Student: The target is a DUF4160 domain-containing protein from Mesorhizobium: MPTLKVLDGIKIQVFADDHNPPHFHALKGKYEVLIRIGSWNVLRGQMRRKDLDAVIAWANSHEEELRNEWTRLNG

The starting binder is a nanobody: EVQLVESGGGLVQPGRSLTLSCAASGFTISDYKVGWYRQAPGKQRELVAAIYRDITGYADSVKGRFTISRDNAKNSIYLQMNSLRPEDTALYYCAAFNVYQANRDYWGQGTQVTVSS

Modelled complex:
């Protein structure tokens, strides 16, 4: 499964055979957001502000892991 | 008008320390993700350290040796580099990313760090 981490019900995922720019997905219930690795900009979708803030905080402390996983699956 | 200006690079012996500084102008760093990236000859640019709000992140290769910090009053970020190794040799760039406005990535010109006997 493409899930790297679960944060309080938010699934953080990196997919193989995905398109550039490098990004990850965050999913909670019906919400899905695609976030650019590095800059943390939302590329598509939406999530409640509180959940999005938690995802970005986690991502900032795991940027190397996210980029390495992207490269492994899409490089 | 936006600028990031790095300083503090140089030639040092293995095991020594350096502090890199990055002064920002034309924007307020407190609203941005800011960090240090490095590029050695023939390699891809890679993360060294980043800070967003109060959350820091580091590359595995520098954890425990490097510390990123931010001074919002001086609109500056710093990288304290301890226990330097030859493999830390690279051009070090300061970068800032506006999380809320795509395509607002700012990069400095870089400061060279060379670790050699």
């Amino acid at each position: 499964m493409p899930t790297l981490k679960v944060l309080d019900g938010i699934k953080i995922q990196v997919f193989a055979d995905d398109h550039n720019p490098p990004h990850f997905h965050a999913l909670k219930g019906k919400y899905e957001v695609l976030i650019r690795i590095g800059s943390w900009n939302v590329l598509r979708g939406q999530m409640r502000r509180k959940d999005l803030d938690a995802v970005i905080a986690w991502a900032n402390s795991h940027e190397e892991e996210l980029r390495n996983e992207w490269t492994r699956l899409n490089g | 008008e936006v600028q990031l200006v790095e300083s503090g690079g140089g030639l040092v012996q293995p095991g020594r320390s350096l502090t890199l500084s990055c002064a920002a102008s034309g924007f307020t760093i407190s609203d941005y993700k800011v960090g240090w990236y490095r590029q050695a000859p023939g390699k891809q640019r890679e993360l060294v350290a980043a800070i967003y709000r109060d959350i820091t992140g580091y590359a595995d290769s520098v954890k425990g040796r490097f510390t990123i910090s931010r001074d919002n009053a001086k609109n500056s970020i710093y990288l304290q580099m301890n226990s330097l190794r030859p493999e830390d040799t690279a051009l070090y760039y300061c970068a800032a990313f506006n999380v809320y406005q795509a395509n607002r990535d700012y990069w400095g010109q870089g400061t060279q760090v060379t670790v050699s006997s």

Where do they meet?

Tutor: The site spans target helix residues I56, A57, N60, S61, E63 and E64, the loop from G38 to N41, and strand residue R36. Numbering is sequential along each chain, without an antibody scheme. All structures and binding effects here are computed predictions, not laboratory measurements. Each step mutates the best binder so far, called the reference, which is initially the starting design.

Student: First comes K33R. In CDR1, K33 forms a salt bridge with target E63, hydrogen-bonds to the G38 backbone and rests against G38 and W40. What's the binding outcome?

Tutor: A predicted reduction, with no reliable placement of the binder. Arginine keeps the charge, so its broader tip may fit less well between the target's loop and helix.

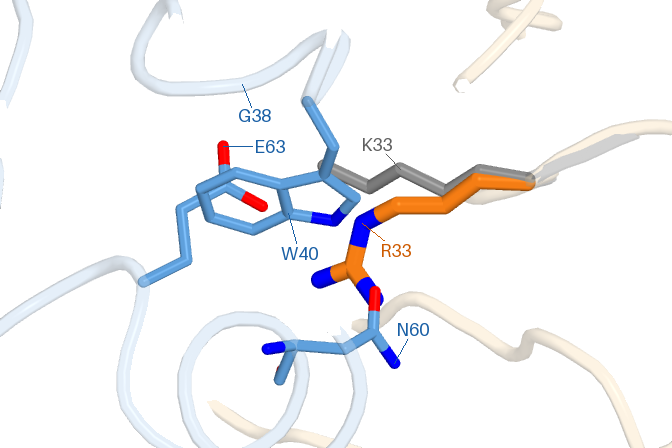
K33R on the reference pose, with the old side chain gray, the new one orange and target G38, W40, N60 and E63 blue. The close-ups each come from a single predicted structure, whose polar contacts are dashed; a bond that most other predictions lack is treated as absent in the text.

Student: Binder A50 grazes target N60 and E63, binder A59 grazes E64, and V99 in CDR3 lies against target W40 while its backbone bonds to N41. Would A50H/A59H/V99Y hurt binding?

Tutor: Yes, it's predicted to hurt badly, and no convincing complex emerges. All three side chains grow, so crowding is plausible, but none can be singled out.

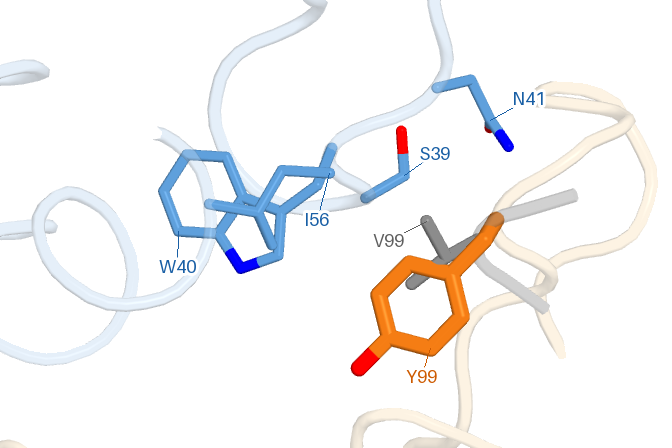
V99Y on the reference pose, near target S39, W40, N41 and I56.

Student: A102 in CDR3 sits against target N41. I need a binder at least as good as the reference. Does A102S clear that bar?

Tutor: No, it's predicted to fall short, and its pose is uncertain. The added hydroxyl may have to shed water without gaining a partner.

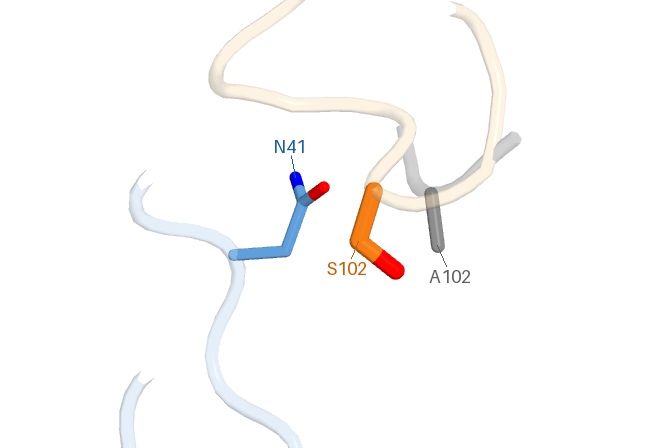
A102S on the reference pose, beside target N41.

Student: Binder G57 brushes target N60 and S61, while Q101 and N103 brush target N41 and R36, respectively. Assess whether G57N/Q101N/N103S damages binding.

Tutor: It does; predicted binding suffers greatly, with no dependable pose. Such light contacts don't explain the loss, though replacing glycine could crowd the target helix.

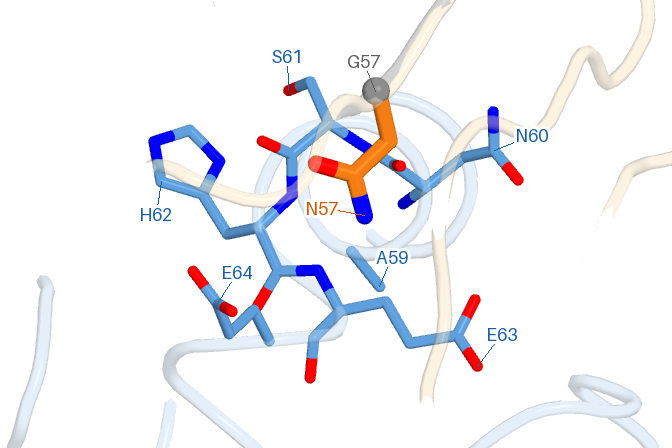
G57N on the reference pose, along target A59 to E64.

Student: Y52 in CDR2 leans on target I56 and N60. Does Y52S disrupt the association?

Tutor: Yes, the modelled association is severely disrupted, leaving the placement unclear. Serine is probably too small to cover the helix surface that the aromatic ring covers.

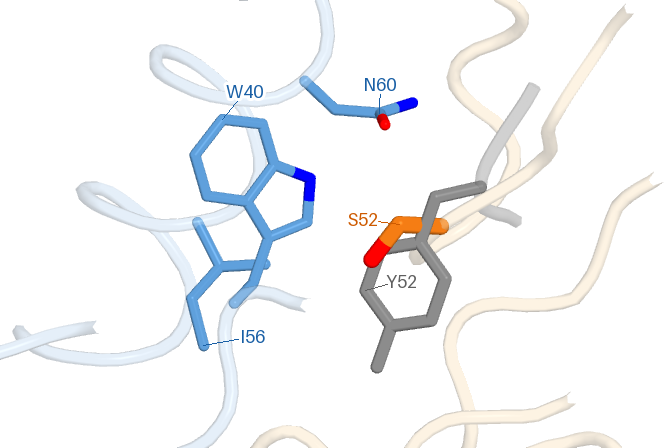
Y52S with target W40, I56 and N60.

Student: Next is A50L/I55V/A102Y. Binder A50 skims target N60 and E63, I55 rests on target A57 and bonds through its backbone to N60, and A102 meets target N41. What would you anticipate?

Tutor: A steep predicted decline, without a trustworthy pose. Either alanine may lack room for a bulky replacement, but this step can't separate the three mutations.

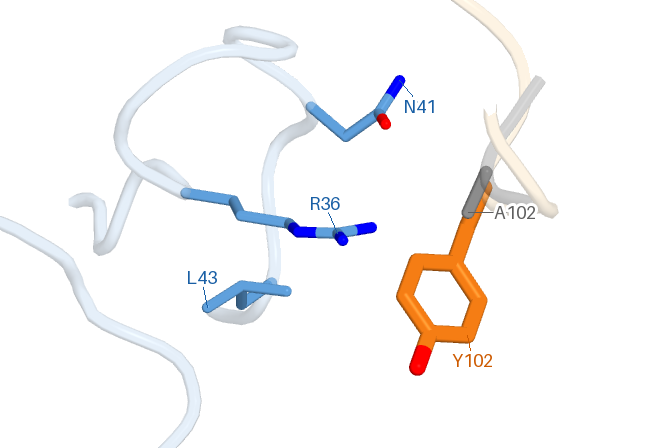
A102Y on the reference pose, near target R36, N41 and L43.

Student: What's the outcome of G57K, replacing the binder glycine that lightly touches target N60 and S61?

Tutor: A large predicted reduction, with no settled pose. Glycine may allow a close approach to the helix that a long side chain blocks.

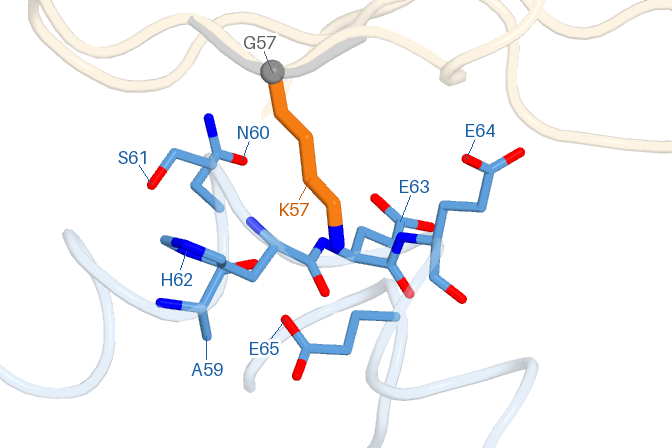
G57K on the reference pose, along target A59 to E65.

Student: Would the uncharged G57L, at that same spot beside target N60 and S61, hurt how the binder sticks?

Tutor: Yes, it's predicted to hurt greatly, and the pose is again unresolved. Since lysine and leucine both fail, limited space or a need for glycine's backbone flexibility seems likelier than a charge problem.

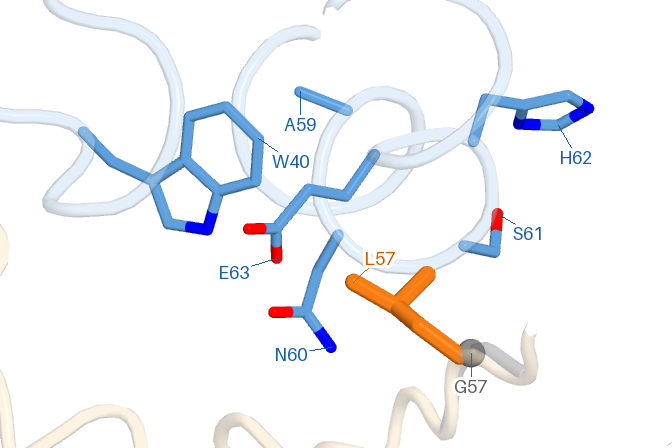
G57L on the reference pose, near target W40 and A59 to E63.

Student: Binder K33 engages target G38, W40 and E63, R53 forms a salt bridge with target D53, and N98's backbone bonds to target N41. Does K33N/R53K/N98D at least match the reference?

Tutor: No, it falls far short in the predictions and can't be placed reliably. Losing the charge opposite target E63 is one possible cause, though nothing here isolates it.

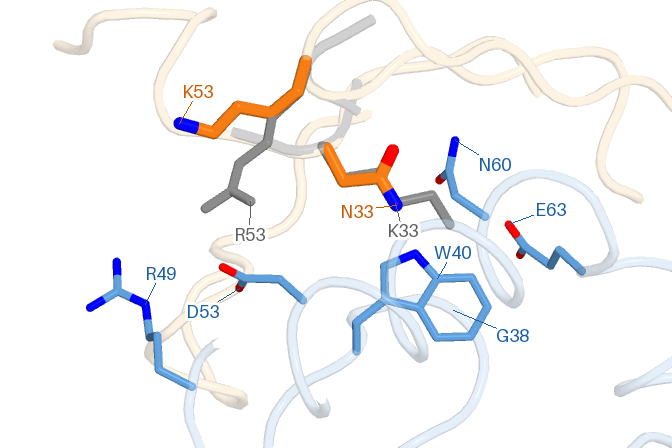
K33N and R53K on the reference pose, with target G38, W40, R49, D53 and E63.

Student: K33H/R53K/Y100I changes those same two charged residues, plus binder Y100, which grazes target N41, R49 and D53. Does it damage binding?

Tutor: It does; computed binding suffers heavily, with no clear pose. Histidine is shorter than lysine and mostly neutral, so it may miss target E63, but the other mutations could contribute.

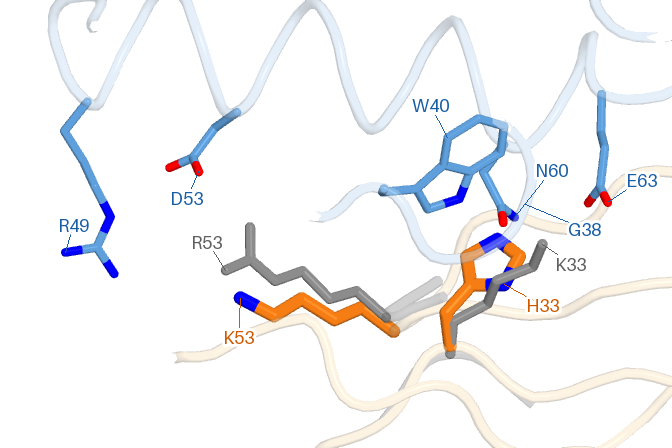
K33H and R53K on the reference pose, with target G38, W40, R49, D53 and E63.

Student: I55 in CDR2 rests on target A57, its backbone bonded to N60. Does I55V alone disrupt association?

Tutor: No, predicted association is strongly promoted, and this variant becomes the reference. Valine keeps both contacts, so they don't explain the gain; perhaps its smaller size lets the loop settle more comfortably. The earlier loss with A50L/I55V/A102Y therefore seems to involve one or both alanine replacements.

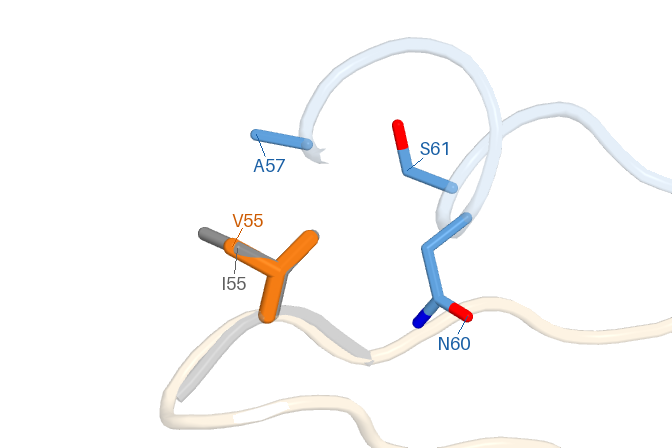
I55V with target A57, N60 and S61.

Student: With V55 carried forward, binder K33 still holds target G38, W40 and E63. What would you anticipate from K33N?

Tutor: A large predicted decline. The binder adopts a different pose, where N33 only brushes target W40 and I56. The salt bridge and hydrogen bond are gone, suggesting that lysine's reach and charge tie the binder to both loop and helix.

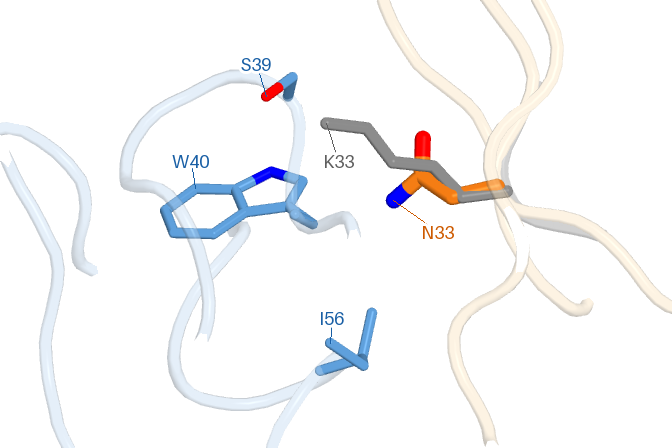
K33N with target S39, W40 and I56, the reference binder laid onto the variant's pose.

Student: Binder Y52 covers target I56 and N60, V99 contacts target W40 and N41, and D105 now just skims target S39. What's the outcome of Y52Q/V99T/D105E?

Tutor: A sharp predicted reduction, with no credible complex. More polar side chains probably suit target I56 and W40 poorly, although the individual effects are unknown.

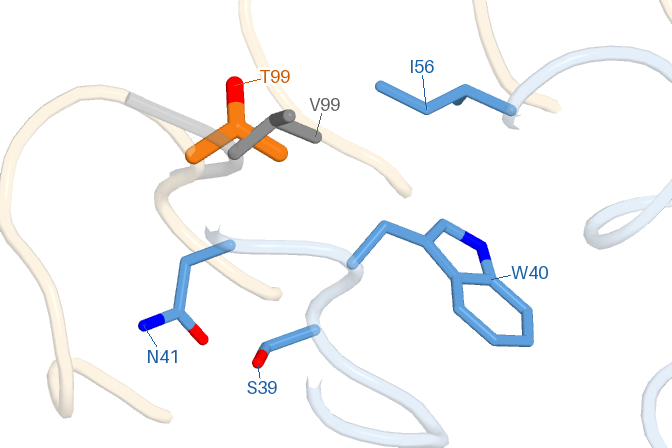
V99T with target S39, W40, N41 and I56.

Student: Binder G57 still grazes target N60 and S61. Would G57N hurt by itself?

Tutor: Yes, it's predicted to hurt severely, leaving the pose in doubt. Even a modest polar side chain fails, which fits a need for glycine's size or flexibility.

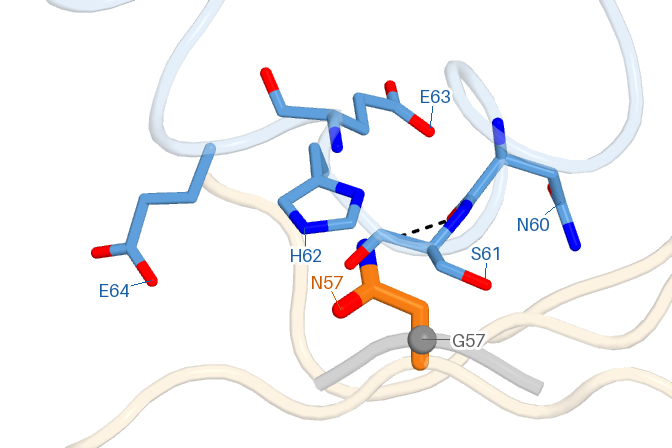
G57N along target N60 to E64.

Student: In this reference, binder R53 lies near target R49, another positive charge. Does R53Y clear the bar?

Tutor: No, it's predicted to fall far short, with no firm placement. Removing a repulsion would ordinarily help, so that contact doesn't account for the result.

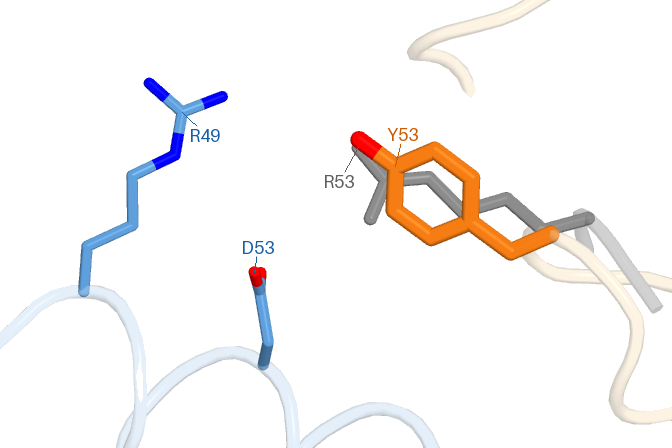
R53Y with target R49 and D53.

Student: Binder Y32 has no consistent target contact, G57 skims target N60 and S61, and Q101 skims target N41. Assess whether Y32F/G57N/Q101I damages binding.

Tutor: It does; modelled binding suffers badly, and the pose is unreliable. G57N could be enough, given its effect alone, so this says little about the other two.

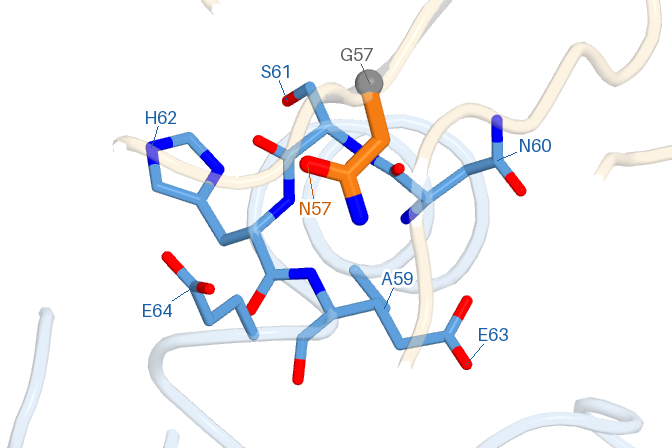
G57N on the reference pose, beside target A59 to E64.

Student: Binder V55 contacts target A57 and N60, binder A59 brushes target E64, and V99 contacts target W40 and N41. Does V55Y/A59Y/V99N disrupt association?

Tutor: Yes, it's greatly disrupted in the prediction, with no convincing pose. The tyrosines may crowd the helix, or asparagine may be a poor partner for the target's tryptophan.

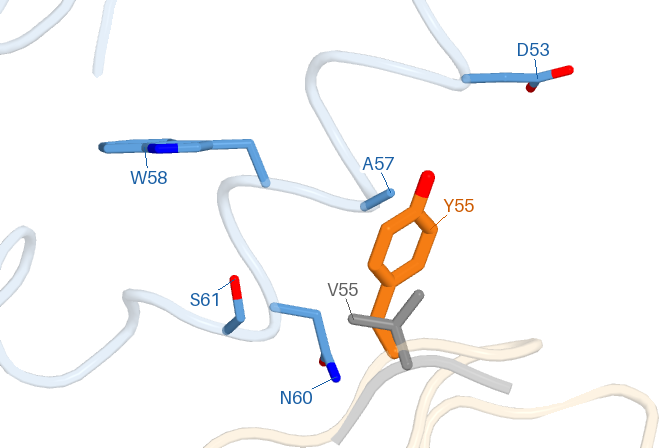
V55Y on the reference pose, near target D53, A57, W58, N60 and S61.

Student: Binder R53 sits near target R49, V55 rests on target A57 with its backbone bonded to N60, and Y100 grazes target N41, R49 and D53. What would you anticipate from R53Y/V55S/Y100Q?

Tutor: A predicted improvement, so all three enter the reference. S55 keeps valine's contacts, adds hydrogen bonds to target N60 and the A57 backbone, and also nestles against N60. Binder Y53 has no lasting contact, Q100 only brushes target N41, and K33 stops packing against target G38.

Serine's small hydroxyl side chain plausibly helps by bonding to the helix, but no variant isolates it. Since R53Y alone is strongly unfavorable, its effect appears to depend on the accompanying mutations.

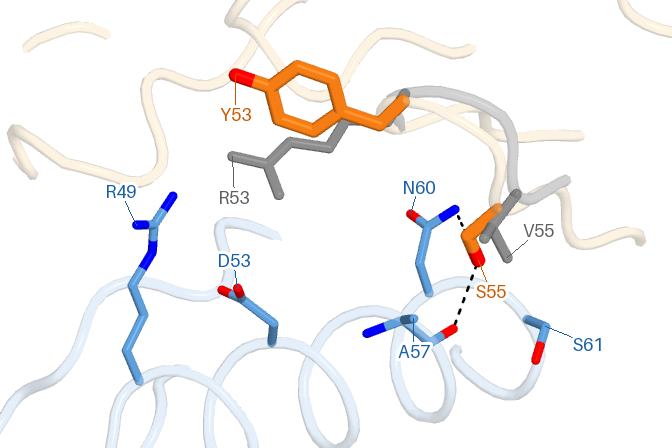
V55S and R53Y with target R49, D53, A57, N60 and S61.

Student: Binder S55 now bonds to target A57 and N60, G57 brushes target N60 and S61, and A102 grazes target N41. What's the outcome of S55F/G57A/A102D?

Tutor: A large predicted reduction, with no dependable pose. Phenylalanine can't make serine's side-chain hydrogen bonds, alanine displaces a sensitive glycine, and aspartate adds a charge. Any of these could contribute.

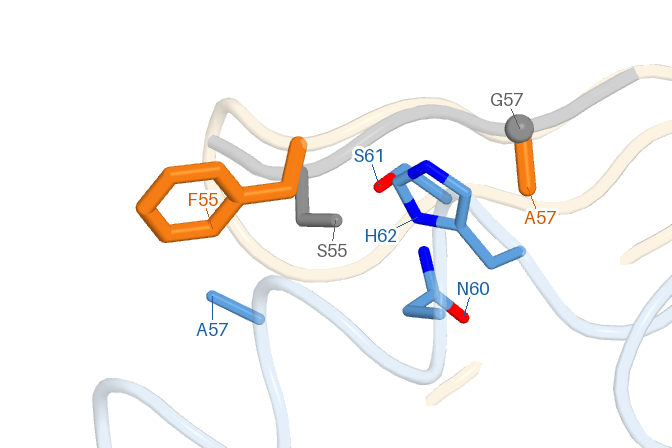
S55F and G57A on the reference pose, with target A57, N60, S61 and H62.

Student: Which design ranks best overall?

Tutor: The one carrying R53Y/I55S/Y100Q relative to the start. It is predicted to bind far better than the starting design, and its interface is modelled with confidence: EVQLVESGGGLVQPGRSLTLSCAASGFTISDYKVGWYRQAPGKQRELVAAIYYDSTGYADSVKGRFTISRDNAKNSIYLQMNSLRPEDTALYYCAAFNVQQANRDYWGQGTQVTVSS

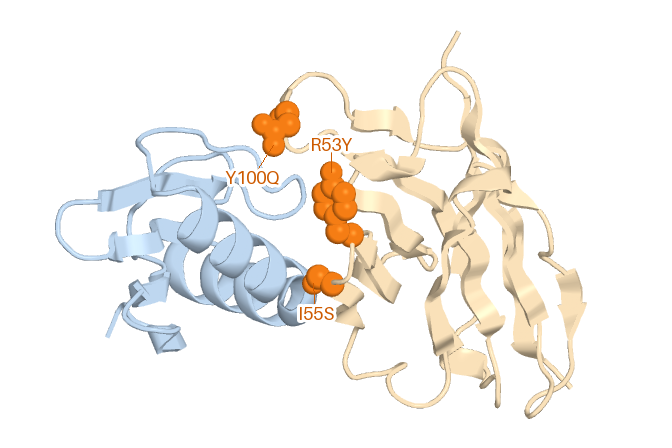
The final complex, with the target pale blue, the binder pale orange and side chains that differ from the start as orange spheres.

Student: So what does this target want from a binder?

Tutor: The predictions favor lysine at binder position 33, reaching target E63, W40 and the G38 backbone, and an aromatic Y52 over target I56 and N60. Beside the helix they favor small residues: glycine at 57, and at 55 valine over isoleucine or, better still, serine together with Y53 and Q100.

At the target loop, the best design keeps a compact, nonpolar V99 against W40, with the backbones of binder 98 and 99 bonded to N41, and alanine is preferred to serine at 102. Binder F97 meets target S39, framework Y37 and L47 meet target E63, and binder D60's backbone bonds to target E64, though no step tests those four.

The predictions argue against replacing K33, even with arginine, shrinking Y52 to serine, giving position 57 a side chain, or making R53Y alone. Bulky residues at binder 50, 55, 59 and 102, and replacements of V99, also look risky, but that evidence comes only from combined mutations.